# Substitutions in a minibinder against a response regulatory domain

The target was a response regulatory domain-containing protein from unclassified Nitrososphaerota.

Target sequence: MTSVPGSPMNNNGKKRILVVDDDFNITELTQIILETAGYECQTTNSGKECVKLLGDKNDRFDLILLDVAMPGFSGLDVVNTVKEQKLFPLKRIVLFTASSAPFLEDKEIKGIGVLDCFKKPFKKPDLLSAVQRYVTS

Starting binder sequence: MEEKLKKLTKKEKKKIALFAYTLLELLLKIREARKNKGKAKEEKELYKEAEEFIKKTKEEYGISEEDIFEFLDETTIEELAKNVKKGRKLKKSQ

Computed backbone of the complex, before any changes:
Amino acid sequence: MTSVPGSPMNNNGKKRILVVDDDFNITELTQIILETAGYECQTTNSGKECVKLLGDKNDRFDLILLDVAMPGFSGLDVVNTVKEQKLFPLKRIVLFTASSAPFLEDKEIKGIGVLDCFKKPFKKPDLLSAVQRYVTS
Amino acid sequence: MEEKLKKLTKKEKKKIALFAYTLLELLLKIREARKNKGKAKEEKELYKEAEEFIKKTKEEYGISEEDIFEFLDETTIEELAKNVKKGRKLKKSQ
Repeated sequence: MTSVPGSPMNNNGKKRILVVDDDFNITELTQIILETAGYECQTTNSGKECVKLLGDKNDRFDLILLDVAMPGFSGLDVVNTVKEQKLFPLKRIVLFTASSAPFLEDKEIKGIGVLDCFKKPFKKPDLLSAVQRYVTS
Repeated sequence: MEEKLKKLTKKEKKKIALFAYTLLELLLKIREARKNKGKAKEEKELYKEAEEFIKKTKEEYGISEEDIFEFLDETTIEELAKNVKKGRKLKKSQ
């Protein structure tokens, strides 16, 4: 069982972010924003593919930006699967939710065990500020 | 930045939005070409097209690169994605 490296800086010094959303245009735009800001970024449009990526010991991600409202296999389905199968640290996952989703308030986020919930809709500067906080805490 | 956009007329905001989405589509094409090995010539041509678009927009309309990026920063990612998706559908039907 190879351990995860103790420092992300051993991999070019760049933080690596996985962006998960069923809308290709959102993942493409978010990837451009993050890469321009100096992050490594991978995307997927499938919650099931997300679970596969998070369970692969050869893949590493410092932060996961995970949309909740995905058809067929939601962001909560991803979190539940990852938690049940102990595939990946939940504290590296941030859920993206619509502001009209009342069951995902801050106290419910703590109960789920993820790092945070980031409300949609969002602008580029707000995303970058939040991601900077998440990767440095 | 927000205050610049709030001071513009409705006609000026529409024109900036049109130019911003045009530039955004070019930037997306550049990124797609960059990801595909063997498309380096296409990437270079697209980058030149984007530079010429920015120059022409400033010279002919007085709309700067800063005005365009300010619009992009003040528009939500969801709204940007919606307008890009709409443009891609129109090209597909032609």

All structures and effects on binding described here were computed, and none has been tested experimentally.

1. The first mutant combined D73->M and I77->D. Binder D73, in helix 4, had formed a salt bridge with target K124 and touched P125. Binder I77, in helix 5, had rested against target L29, I33 and F122, with a backbone-to-backbone hydrogen bond to F122. The pair was predicted to weaken binding greatly, and the starting design was kept. The mutant could not be placed reliably on the target. A charge among hydrophobic side chains was a likely cost, but so was the loss of the salt bridge, and the two could not be separated.

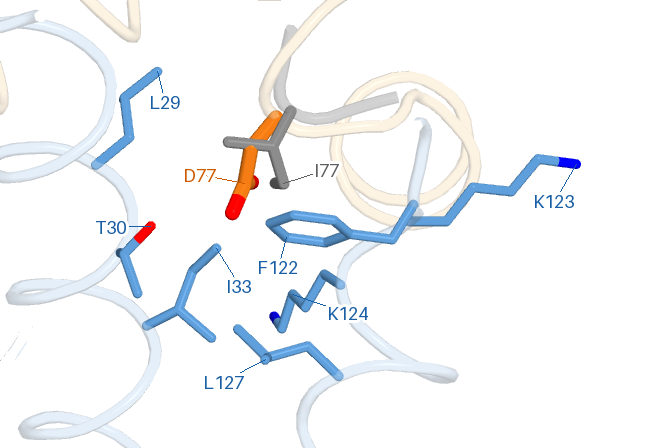
I77->D, overlaid on the earlier design's position near target L29, I33 and F122, with the old side chain gray, the new one orange and target residues blue. Throughout, dashed lines are the polar contacts of just the one model drawn; the description keeps to bonds found in a majority of the models.

2. The single substitution L24->Y changed a leucine in binder helix 2 that had touched target L29. Predicted affinity fell far below that of the starting design. No dependable arrangement of the complex emerged, so the new contacts were unknown. A large ring with a polar hydroxyl may have been a poor fit for the space that leucine filled.

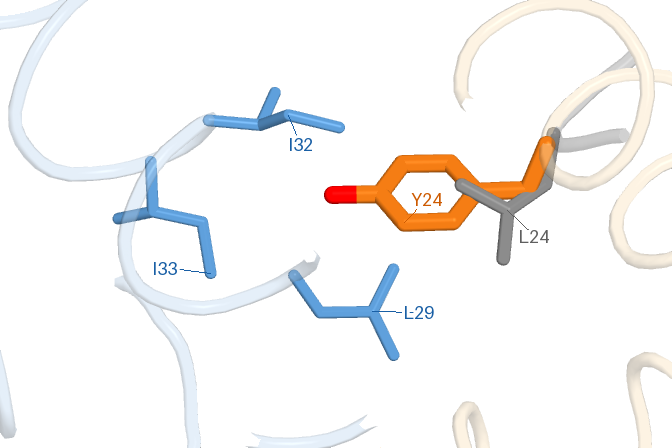
L24->Y beside target L29, I32 and I33.

3. At the same position, L24->M exchanged the leucine lying against target L29 for methionine. This mutant was a poorer predicted binder than the starting design. Methionine still touched L29, so the contacts alone did not explain the loss. Its flexible chain may have fitted less snugly than compact, branched leucine.

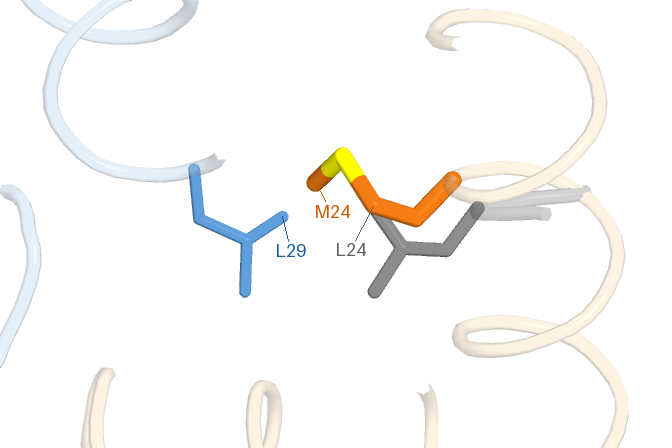
L24->M beside target L29.

4. Next came R31->Q with A81->V. Binder R31, in helix 2, had lain against target Q31 and I32, hydrogen-bonded to that glutamine and formed a salt bridge with E35. Binder A81, in helix 5, had touched target N25 and I26. Together the substitutions were predicted to impair binding. The binder shifted: its new glutamine touched target T36 and hydrogen-bonded to its backbone, while the valine kept alanine's partners and, along with binder L80, reached target L29. Binder L24 lost target L29, and binder L28 lost target E28. The missing salt bridge or the extra bulk at 81 could have been responsible.

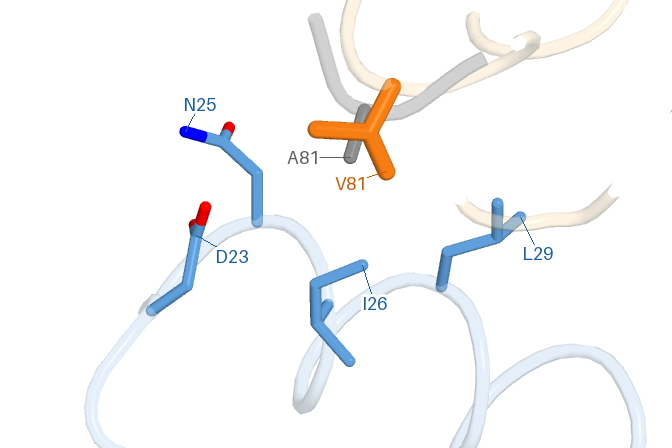
A81->V near target D23, N25, I26 and L29.

5. R31->W and E78->W introduced two tryptophans. Binder R31 had engaged target Q31, I32 and E35, while E78, in helix 5, had only grazed target K120 and P121. The result was a predicted loss. Binder W31 lay against target I32 and E35, W78 only brushed I26, P121 and F122, and binder I77 gained contact with target K123. The rings probably added too little packing to repay the charges they replaced.

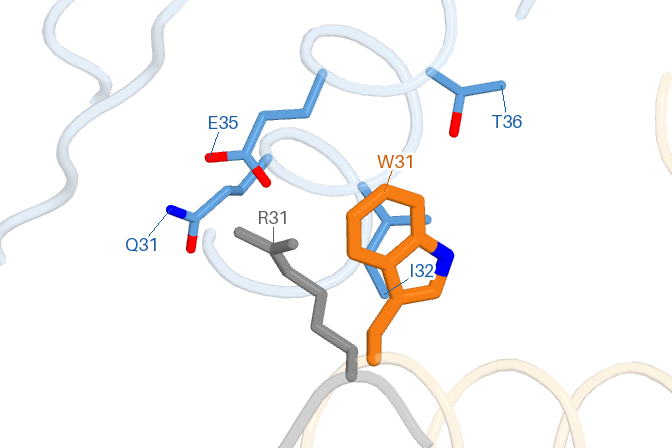
R31->W near target Q31, I32, E35 and T36.

6. This mutant paired L24->Y with V84->F. Binder L24 had contacted target L29, and V84, in helix 5, had just reached target N25. Predicted affinity fell, leaving the starting design as the best design so far. The complex was too uncertain for its contacts to be read. The loss was smaller than with L24->Y alone, but no interaction of the phenylalanine could be identified to explain that.

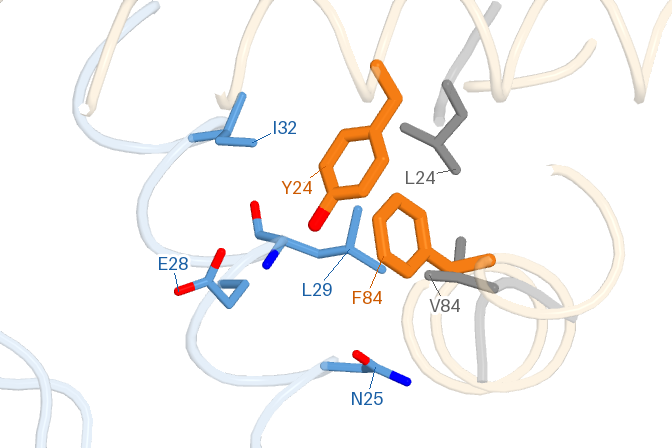
L24->Y and V84->F near target N25, E28, L29 and I32.

7. E32->A removed a charge from binder helix 2, at a position with no consistent target contact. It was predicted to strengthen binding, and the mutant became the best design so far. The alanine made no consistent contact either. Elsewhere, binder E74 gained a backbone hydrogen bond with target K123, and binder D73 lost contact with target P125. The benefit was presumably indirect: alanine favors helices, and removing a glutamate may have eased repulsion from target E28 and E35.

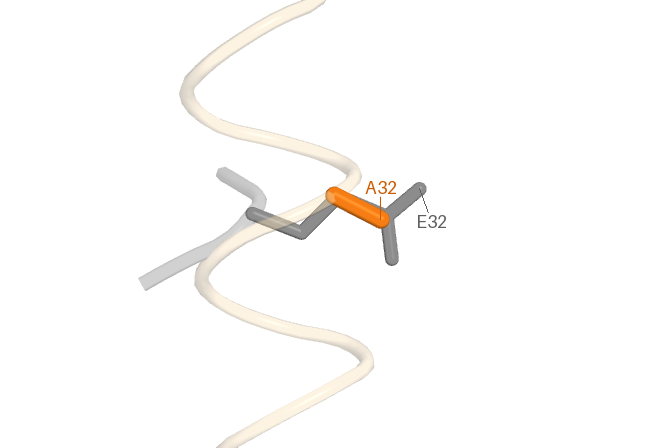
E32->A, with no target residue close enough to be drawn.

8. With A32 carried forward, E79->D and V84->I were made in helix 5. Binder E79 had no regular partner on the target, and V84 had rested on target N25. Predicted binding was essentially unchanged, and the pair was not kept. The aspartate likewise found no partner, while isoleucine touched target L29 as well as N25. An added contact thus did not guarantee a predicted gain.

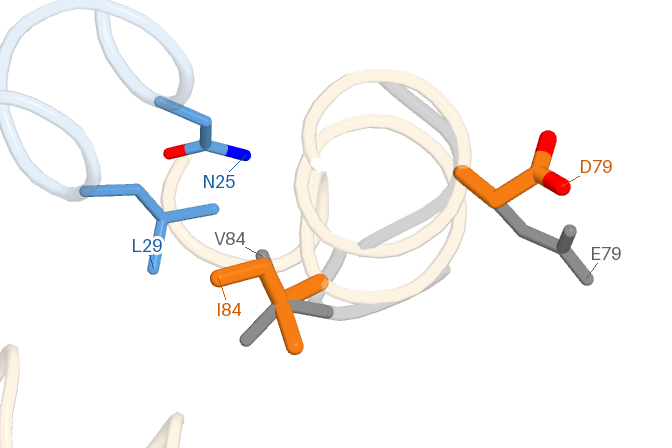
V84->I and E79->D, shown with target N25 and L29.

9. E78->Q replaced the binder glutamate lying against target P121 with its neutral amide counterpart. This was a large predicted loss. The binder no longer had a well-defined position on the target. Since the two side chains are nearly the same size, the negative charge probably mattered, perhaps through attraction to nearby target K120.

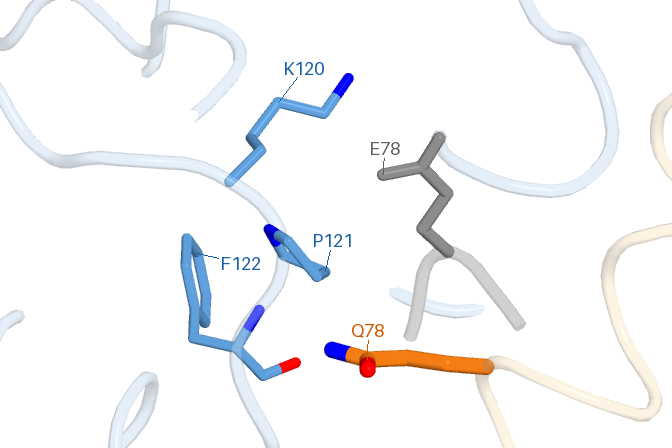
E78->Q, overlaid on the earlier design's position near target K120, P121 and F122.

10. R31->K was combined with E74->A. In the best design so far, binder R31 formed salt bridges with target E28 and E35 and engaged Q31 and I32, while binder E74 made a backbone hydrogen bond with target K123. Predicted affinity stayed about level, and neither substitution was retained. Lysine kept arginine's partners except E35, alanine preserved the backbone bond, and binder L28 gained contact with target L29. In this arrangement, the bridge to E35 and the side chain at 74 appeared dispensable, although opposing effects could have cancelled.

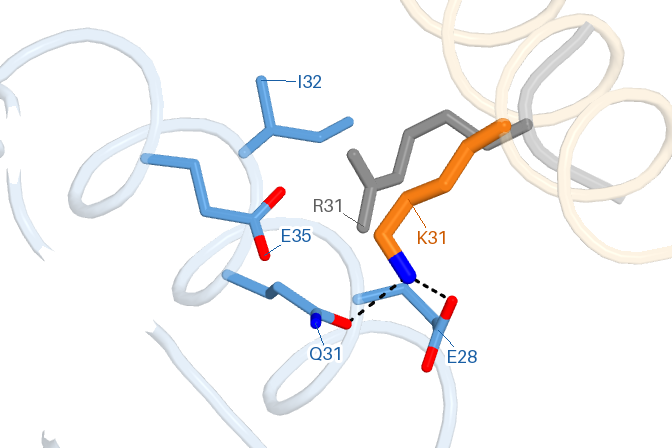
R31->K near target E28, Q31, I32 and E35.

11. V84->D put an aspartate where the binder's valine had touched target N25. It was predicted to impair binding severely. No trustworthy placement of the binder was found. Aspartate is costly to shield from water and is a poor helix former, either of which could explain why it fared so differently from the mutant carrying isoleucine here.

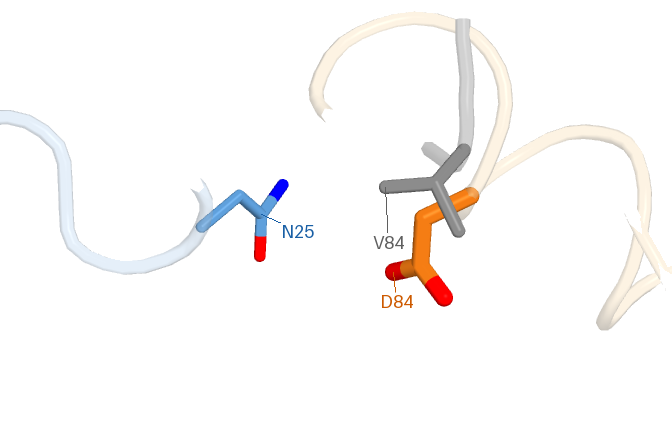
V84->D beside target N25.

12. Y21->L and L27->I altered two residues of binder helix 2, neither of which had made lasting contact with the target. The mutant was a better predicted binder, and both substitutions joined A32 in the best design so far. The binder settled into a shifted position, with L21 on target I32 and I27 grazing T36. Binder L24 moved from target L29 to I32 and T36, binder E25 also reached I32, and binder R31 gave up I32 and its bridge to E35. Fuller hydrophobic coverage of target I32 plausibly supplied the gain, though neither substitution was tested alone.

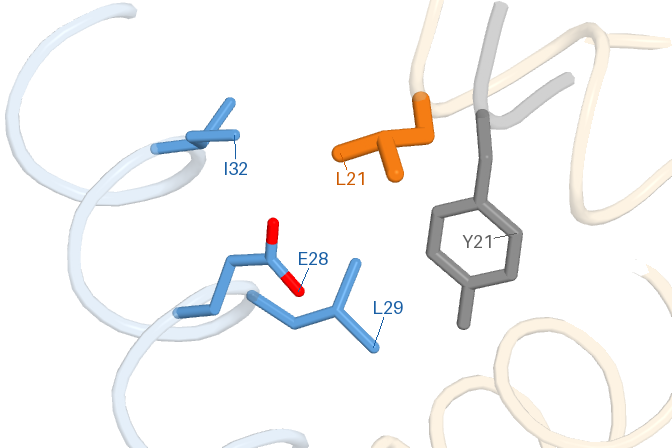
Y21->L near target E28, L29 and I32, with the old binder overlaid on the new position.

13. The next mutant carried E25->H and R88->A. Binder E25 had touched target I32 while sitting near the like charge of E28, and binder R88, in helix 5, had formed a salt bridge with that same E28. Predicted affinity fell sharply. Histidine still touched I32, but alanine made no sustained contact. Losing the salt bridge probably outweighed any relief of repulsion, though the histidine may have carried its own cost.

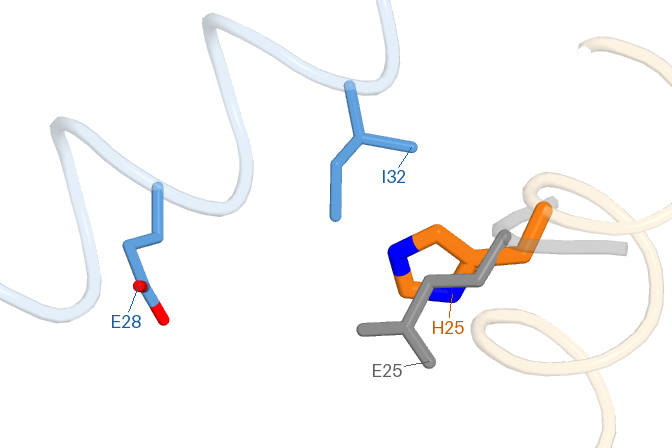
E25->H near target E28 and I32.

14. L28->P was made together with E74->D. Binder L28, in helix 2, had lain across target I32, E35 and T36, and binder E74 by now formed a salt bridge with target K123. The pair was predicted to weaken binding substantially. Proline retained only T36, and the shorter aspartate scarcely reached K123. Binder L24 gained a backbone hydrogen bond with target T36, and binder I27 settled against that threonine. Both substitutions lost interactions, and proline, lacking a backbone amide hydrogen, may also have distorted the helix.

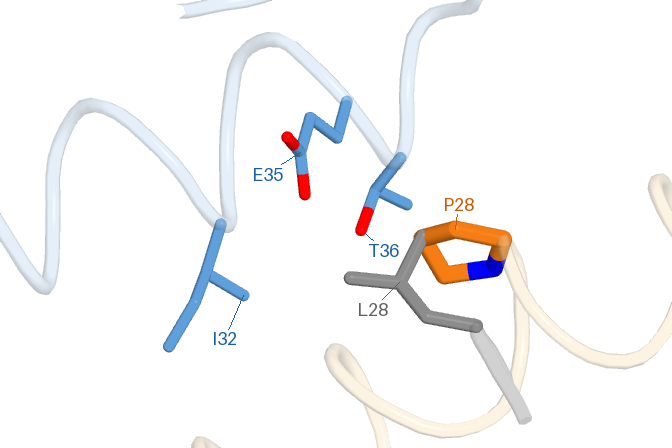
L28->P near target I32, E35 and T36.

15. L24->M returned, accompanied by E74->Y. Binder L24 had touched target I32 and T36, and binder E74 had paired with target K123. This was a far poorer predicted binder. Methionine contacted I32 and I33 but not T36, and tyrosine only skimmed K123. The lost salt bridge was a plausible cause, as was the methionine, which had been unfavorable alone in the starting design.

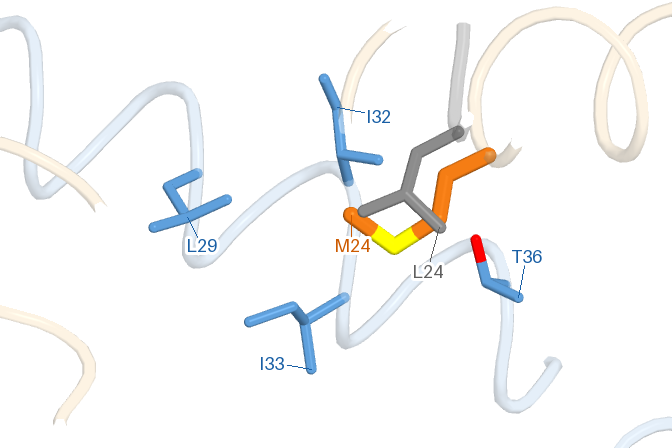
L24->M near target L29, I32, I33 and T36.

16. T76->W and E78->W flanked binder I77. T76, in the loop before helix 5, had rested on target P121 and F122, and E78 on target I26, K120 and P121. A large predicted loss followed. The modeled complex was too uncertain to assign contacts. Two bulky rings may have crowded the close approach to target F122, and the charge at 78 was gone as well.

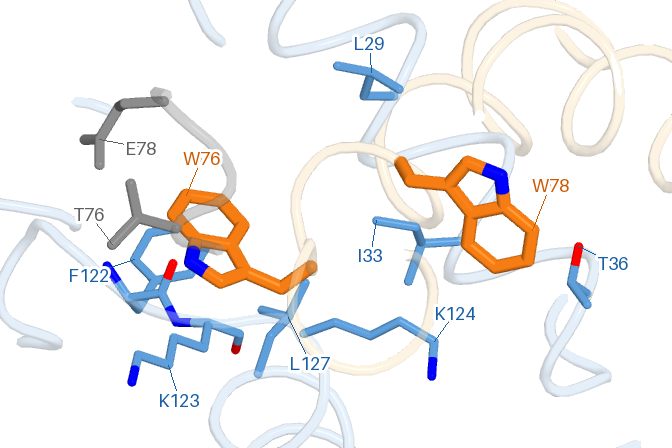
T76->W and E78->W, overlaid on the earlier design's position near target L29, I33, F122, K123 and L127.

17. E78->Q was tested again, now in the shifted binder, where the glutamate touched target I26, K120 and P121. Predicted affinity fell steeply. As before, the mutant had no reliable placement. The same result in two backgrounds supported the inference that this position needed its negative charge.

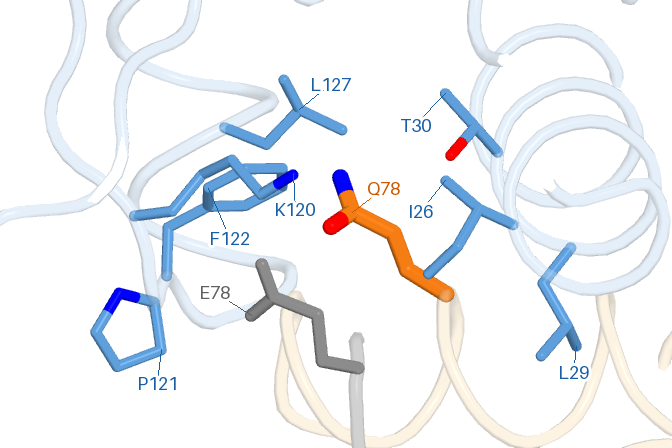
E78->Q, overlaid on the earlier design's position near target I26, K120, P121 and F122.

18. E25->K was paired with A81->F. Binder E25 had touched target I32 close to the negative E28, and binder A81 had sat against target N25 and I26. The combination was predicted to impair binding greatly. Yet lysine kept I32 and gained a salt bridge with E28, and phenylalanine kept both of alanine's partners, so the contacts did not account for the loss. The ring may have been too large for a close helix contact, consistent with the mutant containing A81->V, but position 81 was never changed alone.

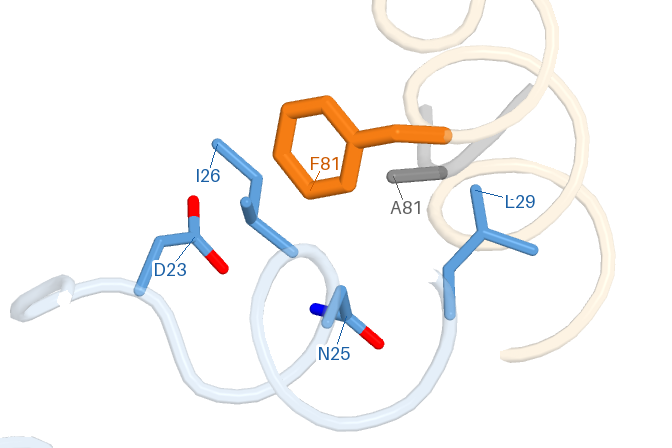
A81->F near target D23, N25, I26 and L29.

19. R31->M was combined with D73->E. Binder R31 had touched target T36 and hydrogen-bonded to its backbone, while binder D73 had formed a salt bridge with target K124 and touched P125. The pair was predicted to improve binding and was kept. Methionine lay against T36 without the hydrogen bond, and glutamate preserved both of aspartate's interactions. A nonpolar residue may have suited position 31 once its salt bridges were gone, or the longer acid may have reached K124 more comfortably.

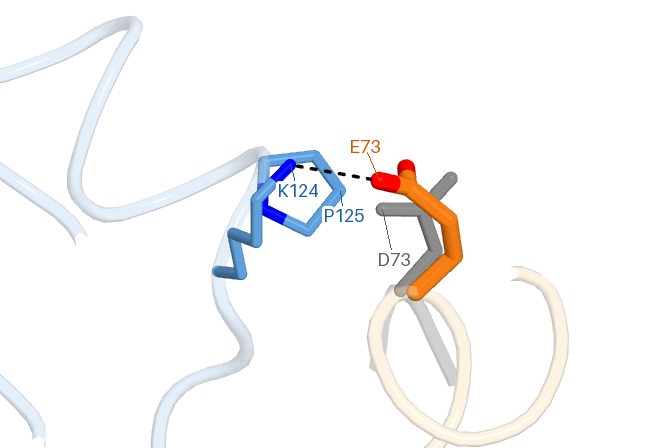
D73->E near target K124 and P125.

That last mutant was the best design overall and a far better predicted binder than the start. It carried Y21->L, L27->I, R31->M, E32->A and D73->E.

Final binder sequence: MEEKLKKLTKKEKKKIALFALTLLELILKIMAARKNKGKAKEEKELYKEAEEFIKKTKEEYGISEEDIFEFLEETTIEELAKNVKKGRKLKKSQ

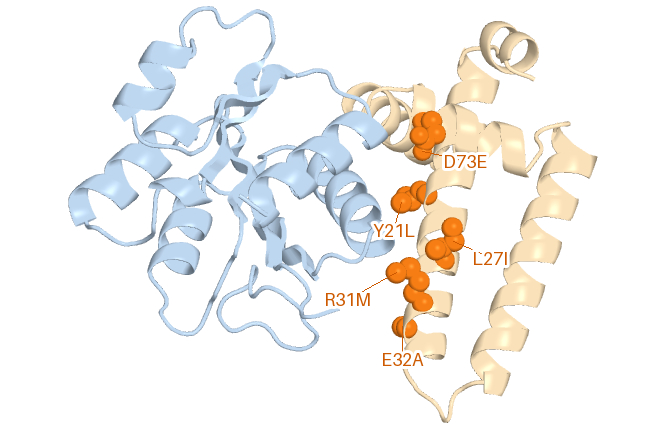
The final complex, with the target pale blue, the binder pale orange and side chains that differ from the start as orange spheres.

The predictions favored a binder that covered two neighboring patches, both confidently modeled in the final complex. On helix 2, aliphatic L21, L24 and L28 gathered around target I32, with L24, L28 and M31 covering T36. Leucine was the preferred residue among those tried at 24. At the other patch, binder T76 lay on target P121 and F122, and hydrophobic I77 met target I33, F122 and L127 while pairing its backbone with that of F122. Small A81 sat against target N25 and I26.

Around these patches, the predictions favored complementary charges: binder E78 with target K120, E73 with target K124, and R88 with target E28. The evidence was clearest for E78, the only one changed alone. Like charges persisted, with binder E25 near target E28 and binder K35 near target K14, so the match did not have to be perfect. The predictions argued against neutralizing 78, or placing aspartate at 84 or tyrosine at 24. Less directly, paired substitutions cautioned against a charge at 77, proline at 28, bulky residues at 76 and 81, and removing the arginine at 88.